# Reshaping an Antibody Against a Bacterial Cupin-Domain Protein

The target is a cupin domain-containing protein from Caldilineae, a class of bacteria. The sequence used here may be only one domain of it.

Target sequence: MKVFPLSERVDRTGEVALGPDESGTLTTYLIYGKLAPGETGRRLRPGEGREEILFVIEGTVRLEGAGRSDITCHSGWAVALPEGSDLWLSNLTSRPAQYVIAGGFTEPARFLQELQREARREQLQRES

The binder is an antibody Fv, a heavy-chain and a light-chain variable domain, numbered sequentially along each chain.

Starting design, the first baseline: VH: EVQLVESGGGLVQPGRSLRLSCAASGFYVYSSSMHWVRQAPGKGLEWVSGIDWPRDSKGYADSVKGRFTISRDNAKNSLYLQMNSLRAEDTALYYCAKAINSVEPGANPIYVWGQGTMVTVSS VL: DIQMTQSPSSVSASVGDRVTITCRATQGIDKDLAWYQQKPGKAPKLLIYAASSLESGVPSRFSGSGSGTDFTLTISSLQPEDFATYYCQQQYSEPWTFGGGTKVEIK

The two are predicted to dock like this:
Amino acid sequence: MKVFPLSERVDRTGEVALGPDESGTLTTYLIYGKLAPGETGRRLRPGEGREEILFVIEGTVRLEGAGRSDITCHSGWAVALPEGSDLWLSNLTSRPAQYVIAGGFTEPARFLQELQREARREQLQRES
Amino acid sequence: EVQLVESGGGLVQPGRSLRLSCAASGFYVYSSSMHWVRQAPGKGLEWVSGIDWPRDSKGYADSVKGRFTISRDNAKNSLYLQMNSLRAEDTALYYCAKAINSVEPGANPIYVWGQGTMVTVSS
Amino acid sequence: DIQMTQSPSSVSASVGDRVTITCRATQGIDKDLAWYQQKPGKAPKLLIYAASSLESGVPSRFSGSGSGTDFTLTISSLQPEDFATYYCQQQYSEPWTFGGGTKVEIK
């Protein structure tokens, strides 16, 4: 079992992502993020086929999106980001903020159908 | 086991379009940083475009920006490159490529390459 | 954009020789550098990542070093299968850029 010190691995984007290439998980991923005081314009958008939940570890963040009321999310609070969410994250305070995002894939049925088709194809090749 | 297979190359006239496809197996495109790299005959490697993971940010080389569009189809486990307004200088072997996603900064090289599909742009 | 300059552009060497290839960036790229090997008619193959980390399955005669702007790939004792073209690549910022390549030829 490998331990990943994500808080020590944040890159120049202010985030670090643990995904299947290293985690061995199939359908889940985790993003750790830091937002400097006064930093704005960090886009929060789950990619196609993905959904996310943001949880604020420390500090306060603001989420903004077209056609939506702004949301303030304090330490210990969470915001769901279903597929199709497209928001901007800001830290308008004088203190750093830290958050984690738990993510997953929204189309497990398509994934299962593809696995079943591949398994059937392989069986037919063996039998011919 | 991990494979990338490109298709859709060919001979086209300048100003025309082509769509390259890349079928992936042994891993999932929707959880991967995917790229197109080209190599003109007798020349070196040139990064063309990428779509990263998990944010799906798209990047393009200056020479193709505005003309090429990268995309992926998660259901088909495939990567695409739409190439519009093709020019003679776009003539190259186009590789589909996967970079590793590591939590270690700077440790995200391309480690899986396809065999490439040839695009020739000539009048 | 960050440009990568490789030298030499080619080297003629014998089996058993030590070969050194250098790569210079136009600005600091920390250790965000990879080395690839390409044989004629084949796709490139990853050798070194993060400037000095050896990819799994790559022989220990390959090594990389450097940080910032100056990087080196070393083949400690050249083998027949090592005659190929070698490329460095920076991944510090987009667009990702490759060096011009170094062709290692049999003497």

The site mixes grease and charge. Target residues Ala17, Leu18, Tyr29, Ile31 and Phe105 offer nonpolar surface. Around them sit acidic residues (Glu15, Asp21, Glu22, Glu48, Glu52) and basic ones (Arg9, Arg12, Arg45, Arg50). The heavy chain covers most of this, while the light chain reaches mainly Arg12.

All structures and binding effects below are computed predictions, not laboratory results. Each candidate carries two swaps and is compared with the baseline of the moment.

## Heavy-chain Y30F/S31L

For the Y30F/S31L variant, binding to the target probably persists about unchanged, so the baseline stays. Both positions are in CDR-H1. Tyr30 lies against the target's Phe105 and its backbone hydrogen-bonds to Arg50; Phe30 does the same. Ser31 touches Pro20 and Phe105, whereas Leu31 reaches Pro20, Thr27 and Tyr29. Phenylalanine keeps the aromatic ring, which may be why losing the hydroxyl costs little.

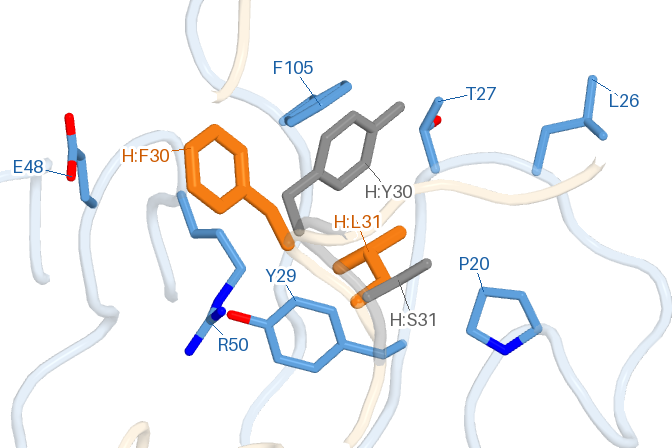
Heavy-chain Y30F/S31L near target residues Pro20, Tyr29, Arg50 and Phe105, with the old side chains gray, the new ones orange and the target's residues blue. These views use one predicted model apiece and draw its polar contacts as dashes; the text goes by what most predictions agree on, which may be fewer bonds.

## Light-chain Q91I/Y92R

If Q91I/Y92R is engineered into this binder, the target is predicted to find it a more or less unchanged partner. The baseline stays. In CDR-L3, Gln91 makes only marginal contact with the target's Arg12, and Ile91 makes none. Tyr92 rests on Arg12 and bonds to it through its backbone. Arg92 keeps that backbone bond but sets two positive charges close together, a drawback that the surviving bond may offset.

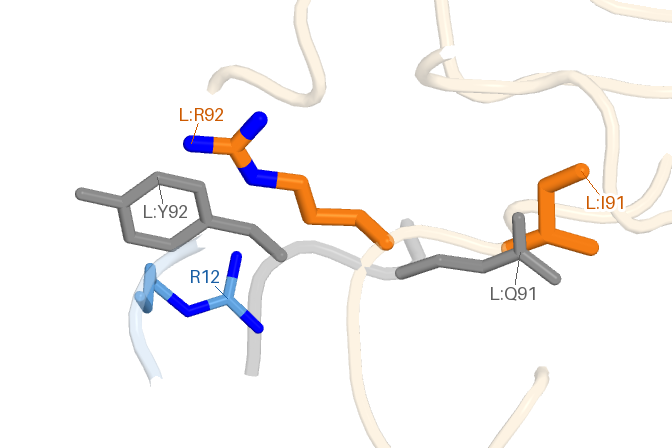
Light-chain Q91I/Y92R beside the target's Arg12.

## Heavy-chain R55M/S102M

Were the binder to take on R55M/S102M, the predicted result would be a large loss of binding; the baseline stays. In CDR-H2, Arg55 forms salt bridges with the target's Glu15 and Glu52. In CDR-H3, Ser102 hydrogen-bonds to Glu22. The model cannot place either methionine with confidence. Methionine has no charge to offer the two glutamates, a likely part of the problem, though the swaps cannot be separated.

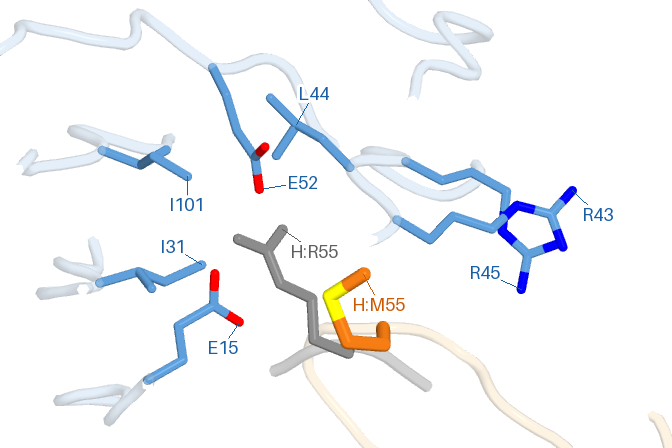
Heavy-chain R55M, with target residues Glu15, Arg45 and Glu52 among those drawn.

## Heavy-chain Y30L/P105A

Model output for Y30L/P105A: roughly unaltered predicted binding to the target, and no new baseline. Leu30 keeps the backbone bond to the target's Arg50 but leaves Phe105 for Gly49. Heavy-chain residue 105, in CDR-H3, makes only slight contact as either proline or alanine. Elsewhere, heavy-chain Asn101 loses its backbone bond to Asp21, while heavy-chain Tyr28 moves onto Phe105. That second aromatic contact may compensate for the missing tyrosine.

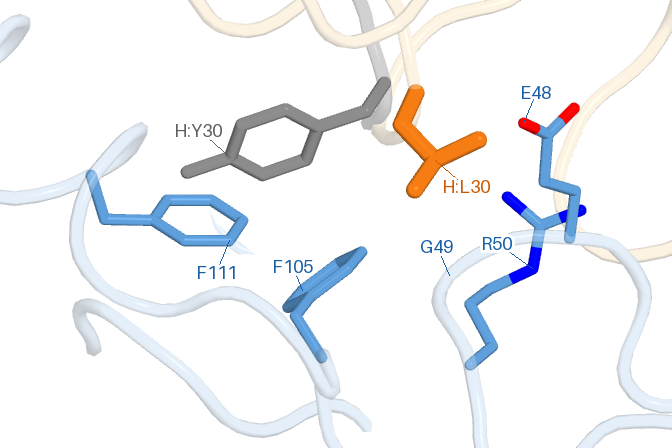
Heavy-chain Y30L, with target residues Gly49, Arg50 and Phe105 among those drawn.

## Heavy-chain A99L/light-chain Q91N

As far as binding the target goes, A99L/Q91N is predicted to be beneficial, and both swaps carry forward into a new baseline. The contacts do not explain why. Heavy-chain residue 99, in CDR-H3, grazes the target's Asp21 before and after. Light-chain residue 91 likewise stays at the edge of Arg12. Any benefit may be indirect, and neither swap can claim it alone.

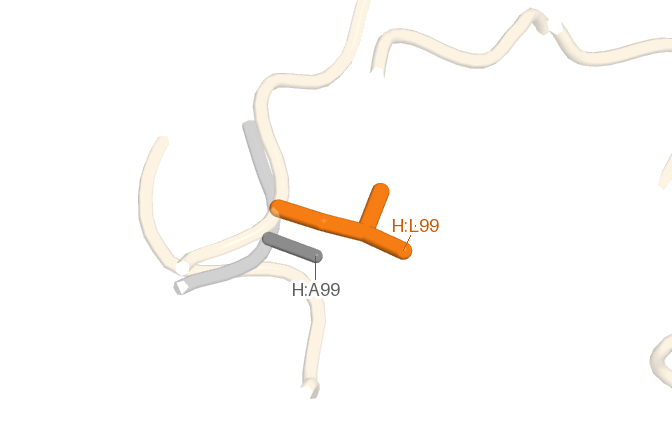
Heavy-chain A99L, with no target residue close enough to be drawn.

## Heavy-chain P54L/P109R

For the P54L/P109R variant, binding to the target probably improves, and both swaps join the baseline. Pro54, in CDR-H2, sits on the target's Ala17 and Ile31; Leu54 sits on Tyr29 and Ile31, keeping its backbone bond to Arg50. Neighboring Trp53 gains contact with Phe105 and a backbone bond to Arg50. In exchange, heavy-chain Asp56 loses its salt bridge with Arg50. Residue 109, in CDR-H3, has no steady target contact either way. Leucine's branched, greasy side chain plausibly suits this nonpolar patch, but P109R came with it.

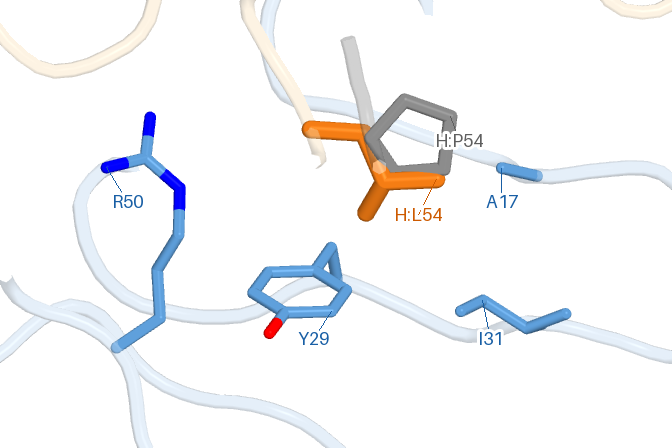
Heavy-chain P54L near target residues Ala17, Tyr29, Ile31 and Arg50.

## Heavy-chain S57D/light-chain K31E

If S57D/K31E is engineered into this binder, the target is predicted to find it much the same partner, and the baseline stays. Ser57, in CDR-H2, has no steady target contact, whereas Asp57 forms a salt bridge with the target's Arg45. Heavy-chain Asp56 also regains its salt bridge with Arg50. Light-chain residue 31, in CDR-L1, touches nothing steadily in either form. The contacts do not show why the extra charge pairing brings no predicted gain.

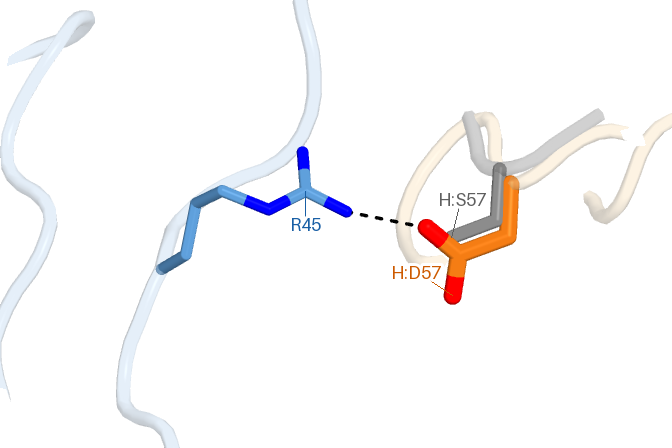
Heavy-chain S57D beside the target's Arg45.

## Heavy-chain D52E/R55P

Were the binder to take on D52E/R55P, the result would be a predicted loss of binding, and a large one. The baseline stays. Arg55 now pairs with the target's Glu52, and its side chain also bonds to the backbone of Arg45. Pro55 has no steady contact. Heavy-chain Asp52 only grazes Arg50, and Glu52 in its place loses even that. The backbone bonds from heavy-chain Tyr30 and Leu54 to Arg50 vanish too. Proline cannot replace arginine's charge, a plausible contributor.

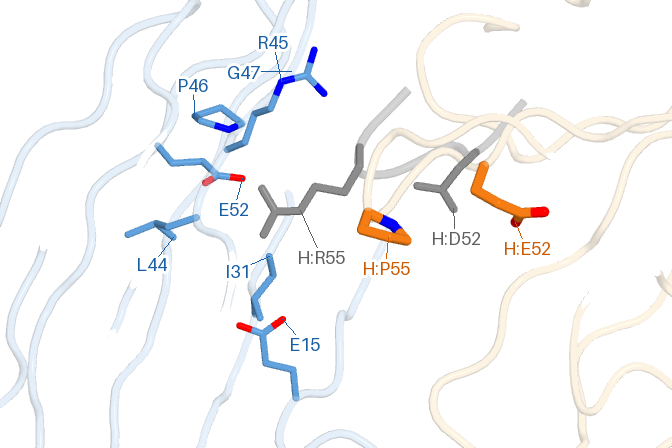
Heavy-chain D52E/R55P, with target residues Glu15, Arg45 and Glu52 among those drawn.

## Heavy-chain L54M/R55L

Model output for L54M/R55L: severely impaired predicted binding to the target, leaving the baseline in place. Met54 keeps the backbone bond to the target's Arg50 and the contact with Ile31, but exchanges Tyr29 for Ala17. Leu55 only skims Arg45 and Arg50, and the salt bridge with Glu52 is gone. Leucine is as uncharged as methionine or proline, so the missing charge again looks a reasonable suspect.

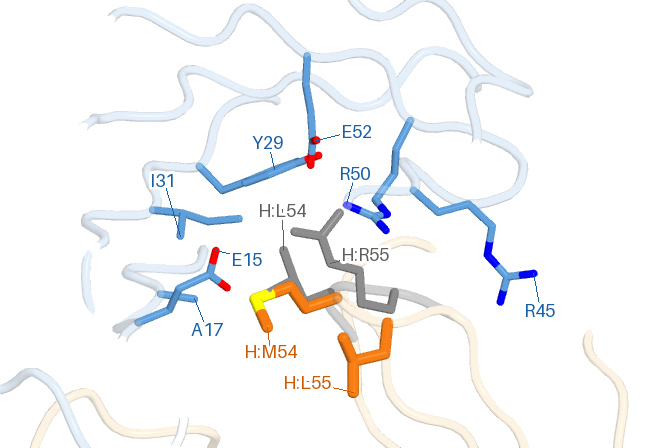
Heavy-chain L54M/R55L, with target residues Tyr29, Ile31, Arg45 and Glu52 among those drawn.

## Heavy-chain L54V/R55G

As far as binding the target goes, L54V/R55G is predicted to be strongly detrimental, and the baseline stays. Val54 makes only light contact with the target's Ala17 and Ile31 and loses the backbone bond to Arg50. Gly55 bonds to Arg45 through its backbone but has no side chain to reach Glu52. Heavy-chain Asp56 gains a salt bridge with Arg50, evidently not enough to compensate. Both new residues are smaller, which probably leaves less surface in contact.

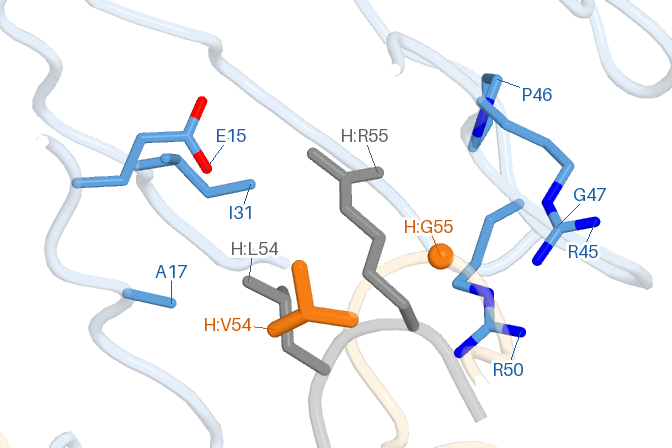
Heavy-chain L54V/R55G, with target residues Ala17, Ile31, Arg45 and Arg50 among those drawn.

## Heavy-chain D56T/S57D

For the D56T/S57D variant, binding to the target probably improves, and both swaps enter the baseline. In the model being replaced, Asp56 lies against the target's Glu48, negative beside negative. Thr56 touches Gly47, Glu48 and Arg50, and its side chain bonds to the backbone of Glu48. Asp57 again forms its salt bridge with Arg45. Removing the like-charge clash at 56 is a plausible source of the gain, though S57D arrived alongside.

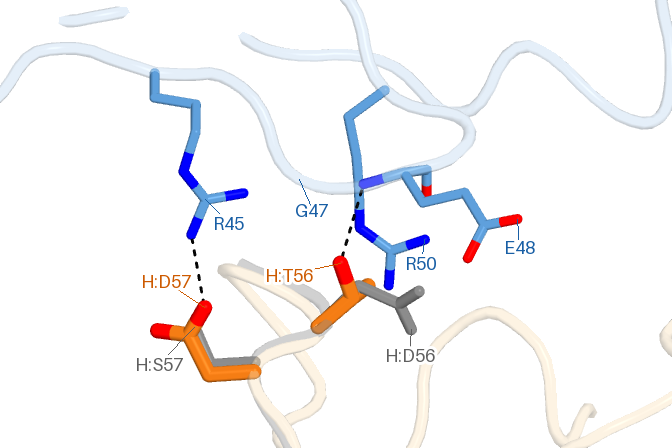
Heavy-chain D56T/S57D near target residues Arg45, Gly47, Glu48 and Arg50.

## Heavy-chain T56D/N101E

If T56D/N101E is engineered into this binder, the target is predicted to find it a looser partner, so the baseline stays. Asp56 regains a salt bridge with the target's Arg50 but again crowds Glu48 with like charge. In CDR-H3, Asn101 bonds to Asp21 through its backbone; Glu101 only brushes Asp21 and Glu22. Both swaps put negative charge near acidic target residues, a likely handicap.

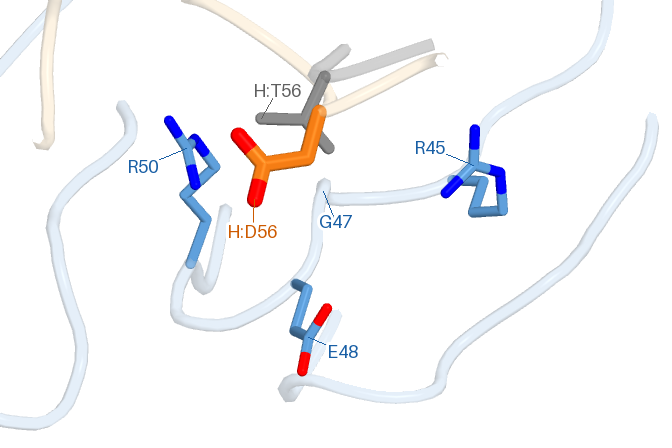
Heavy-chain T56D near target residues Arg45, Gly47, Glu48 and Arg50.

## Heavy-chain R55M/P105G

Were the binder to take on R55M/P105G, the result would be a large predicted loss of binding, and the baseline stays. Met55 has no steady target contact, giving up both the salt bridge with Glu52 and the bonds to Arg45. Heavy-chain Pro105 barely meets Arg9, and Gly105 not at all. Backbone bonds to Arg50 from heavy-chain Tyr30 and Trp53 also disappear. The uncharged side chain at 55 is the likelier culprit, but P105G is not cleared.

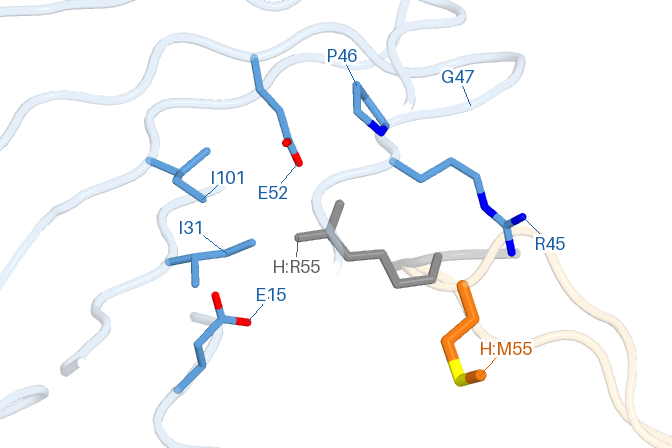
Heavy-chain R55M, with target residues Glu15, Arg45 and Glu52 among those drawn.

## Heavy-chain L99Y/N101L

Model output for L99Y/N101L: badly impaired predicted binding to the target, with the baseline unchanged. Tyr99 grazes the target's Asp21 just as Leu99 does. Leu101 loses the backbone bond to Asp21 and only skirts Glu22. Heavy-chain Tyr30 also drops its backbone bond to Arg50. A greasy leucine is a poor match for this acidic corner, which may contribute.

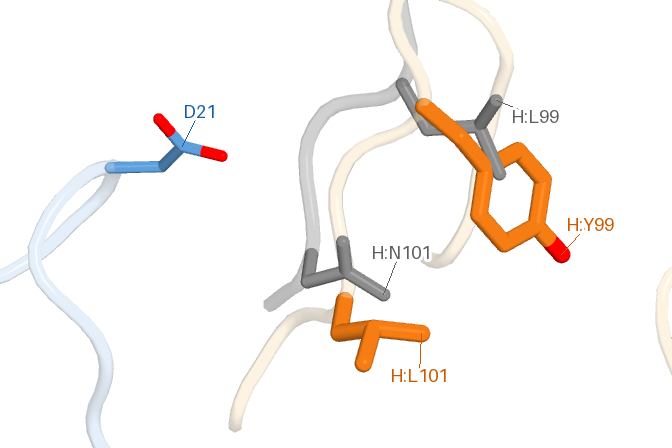
Heavy-chain L99Y/N101L beside the target's Asp21.

## Heavy-chain L54M/L99Y

As far as binding the target goes, L54M/L99Y is predicted to be sharply detrimental, and the baseline stays. Met54 once more shifts from the target's Tyr29 to Ala17 while holding Ile31 and the backbone bond to Arg50. Tyr99 still only grazes Asp21. Heavy-chain Tyr30 and Arg55 lose backbone bonds to Arg50 and Arg45. The direct contacts at the swapped positions change too little to explain so large a drop.

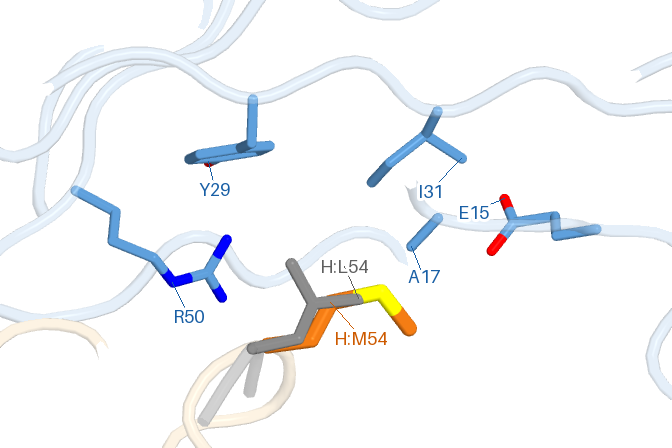
Heavy-chain L54M, with target residues Ala17, Tyr29, Ile31 and Arg50 among those drawn.

## Heavy-chain N101T/S102T

For the N101T/S102T variant, binding to the target probably deteriorates, and by a wide margin; the baseline stays. Thr101 keeps the backbone bond to the target's Asp21 and adds one from its side chain. Thr102 rests on Glu22 but loses serine's hydrogen bond to it. Farther off, heavy-chain Tyr30 and Trp53 lose backbone bonds to Arg50. Threonine is bulkier than serine and may fit less well at 102, though the contacts leave much unexplained.

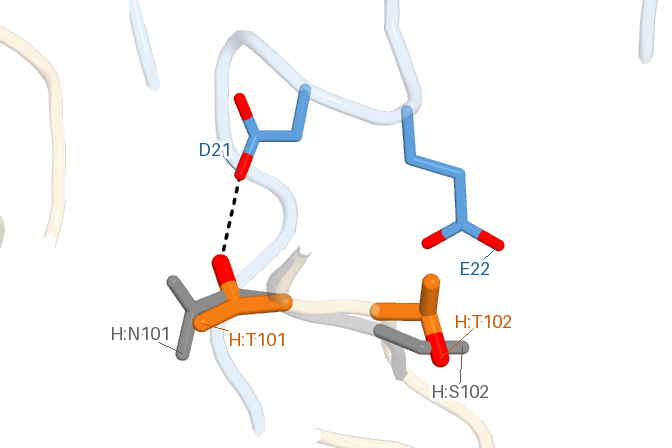
Heavy-chain N101T/S102T beside target residues Asp21 and Glu22.

## The best design

The overall best is the baseline set by D56T/S57D. It carries heavy-chain P54L, D56T, S57D, A99L and P109R plus light-chain Q91N, and is predicted to bind far better than the start.

Final design: VH: EVQLVESGGGLVQPGRSLRLSCAASGFYVYSSSMHWVRQAPGKGLEWVSGIDWLRTDKGYADSVKGRFTISRDNAKNSLYLQMNSLRAEDTALYYCAKLINSVEPGANRIYVWGQGTMVTVSS VL: DIQMTQSPSSVSASVGDRVTITCRATQGIDKDLAWYQQKPGKAPKLLIYAASSLESGVPSRFSGSGSGTDFTLTISSLQPEDFATYYCQQNYSEPWTFGGGTKVEIK

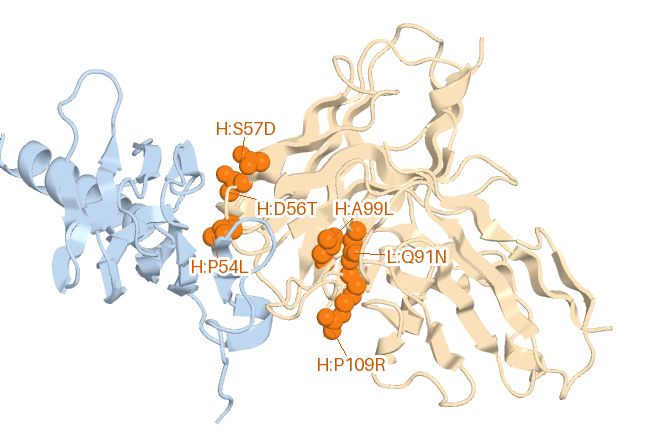
The whole final complex, with the target pale blue, the binder pale orange and the side chains that differ from the start shown as orange spheres.

## What this target wants from a binder

The predictions favor a heavy chain that matches grease with grease and charge with opposite charge. Arginine at 55 is the clearest preference: methionine, leucine, proline and glycine all came with large predicted losses, though always beside a second swap. It answers the target's Glu52 and holds Arg45.

At 54, leucine over Tyr29 and Ile31 is favored; proline ranked lower, and methionine and valine appeared only in much weaker pairs. At 56, a small, neutral, polar threonine seems to suit Glu48 better than aspartate. Aspartate at 57 can pair with Arg45, but helped only in company with threonine at 56.

In CDR-H3, keep Asn101 and Ser102 beside Asp21 and Glu22. Extra negative charge, grease or added bulk there accompanied predicted losses. Leucine at 99 is favored over tyrosine, for reasons the contacts do not reveal.

Other places are more forgiving. Position 30 tolerates phenylalanine or leucine, and light-chain 92 accepts arginine despite Arg12. Heavy-chain Trp53, Lys98, Val103 and Glu104 keep substantial contacts in the final model, but were never swapped, so their importance remains an inference.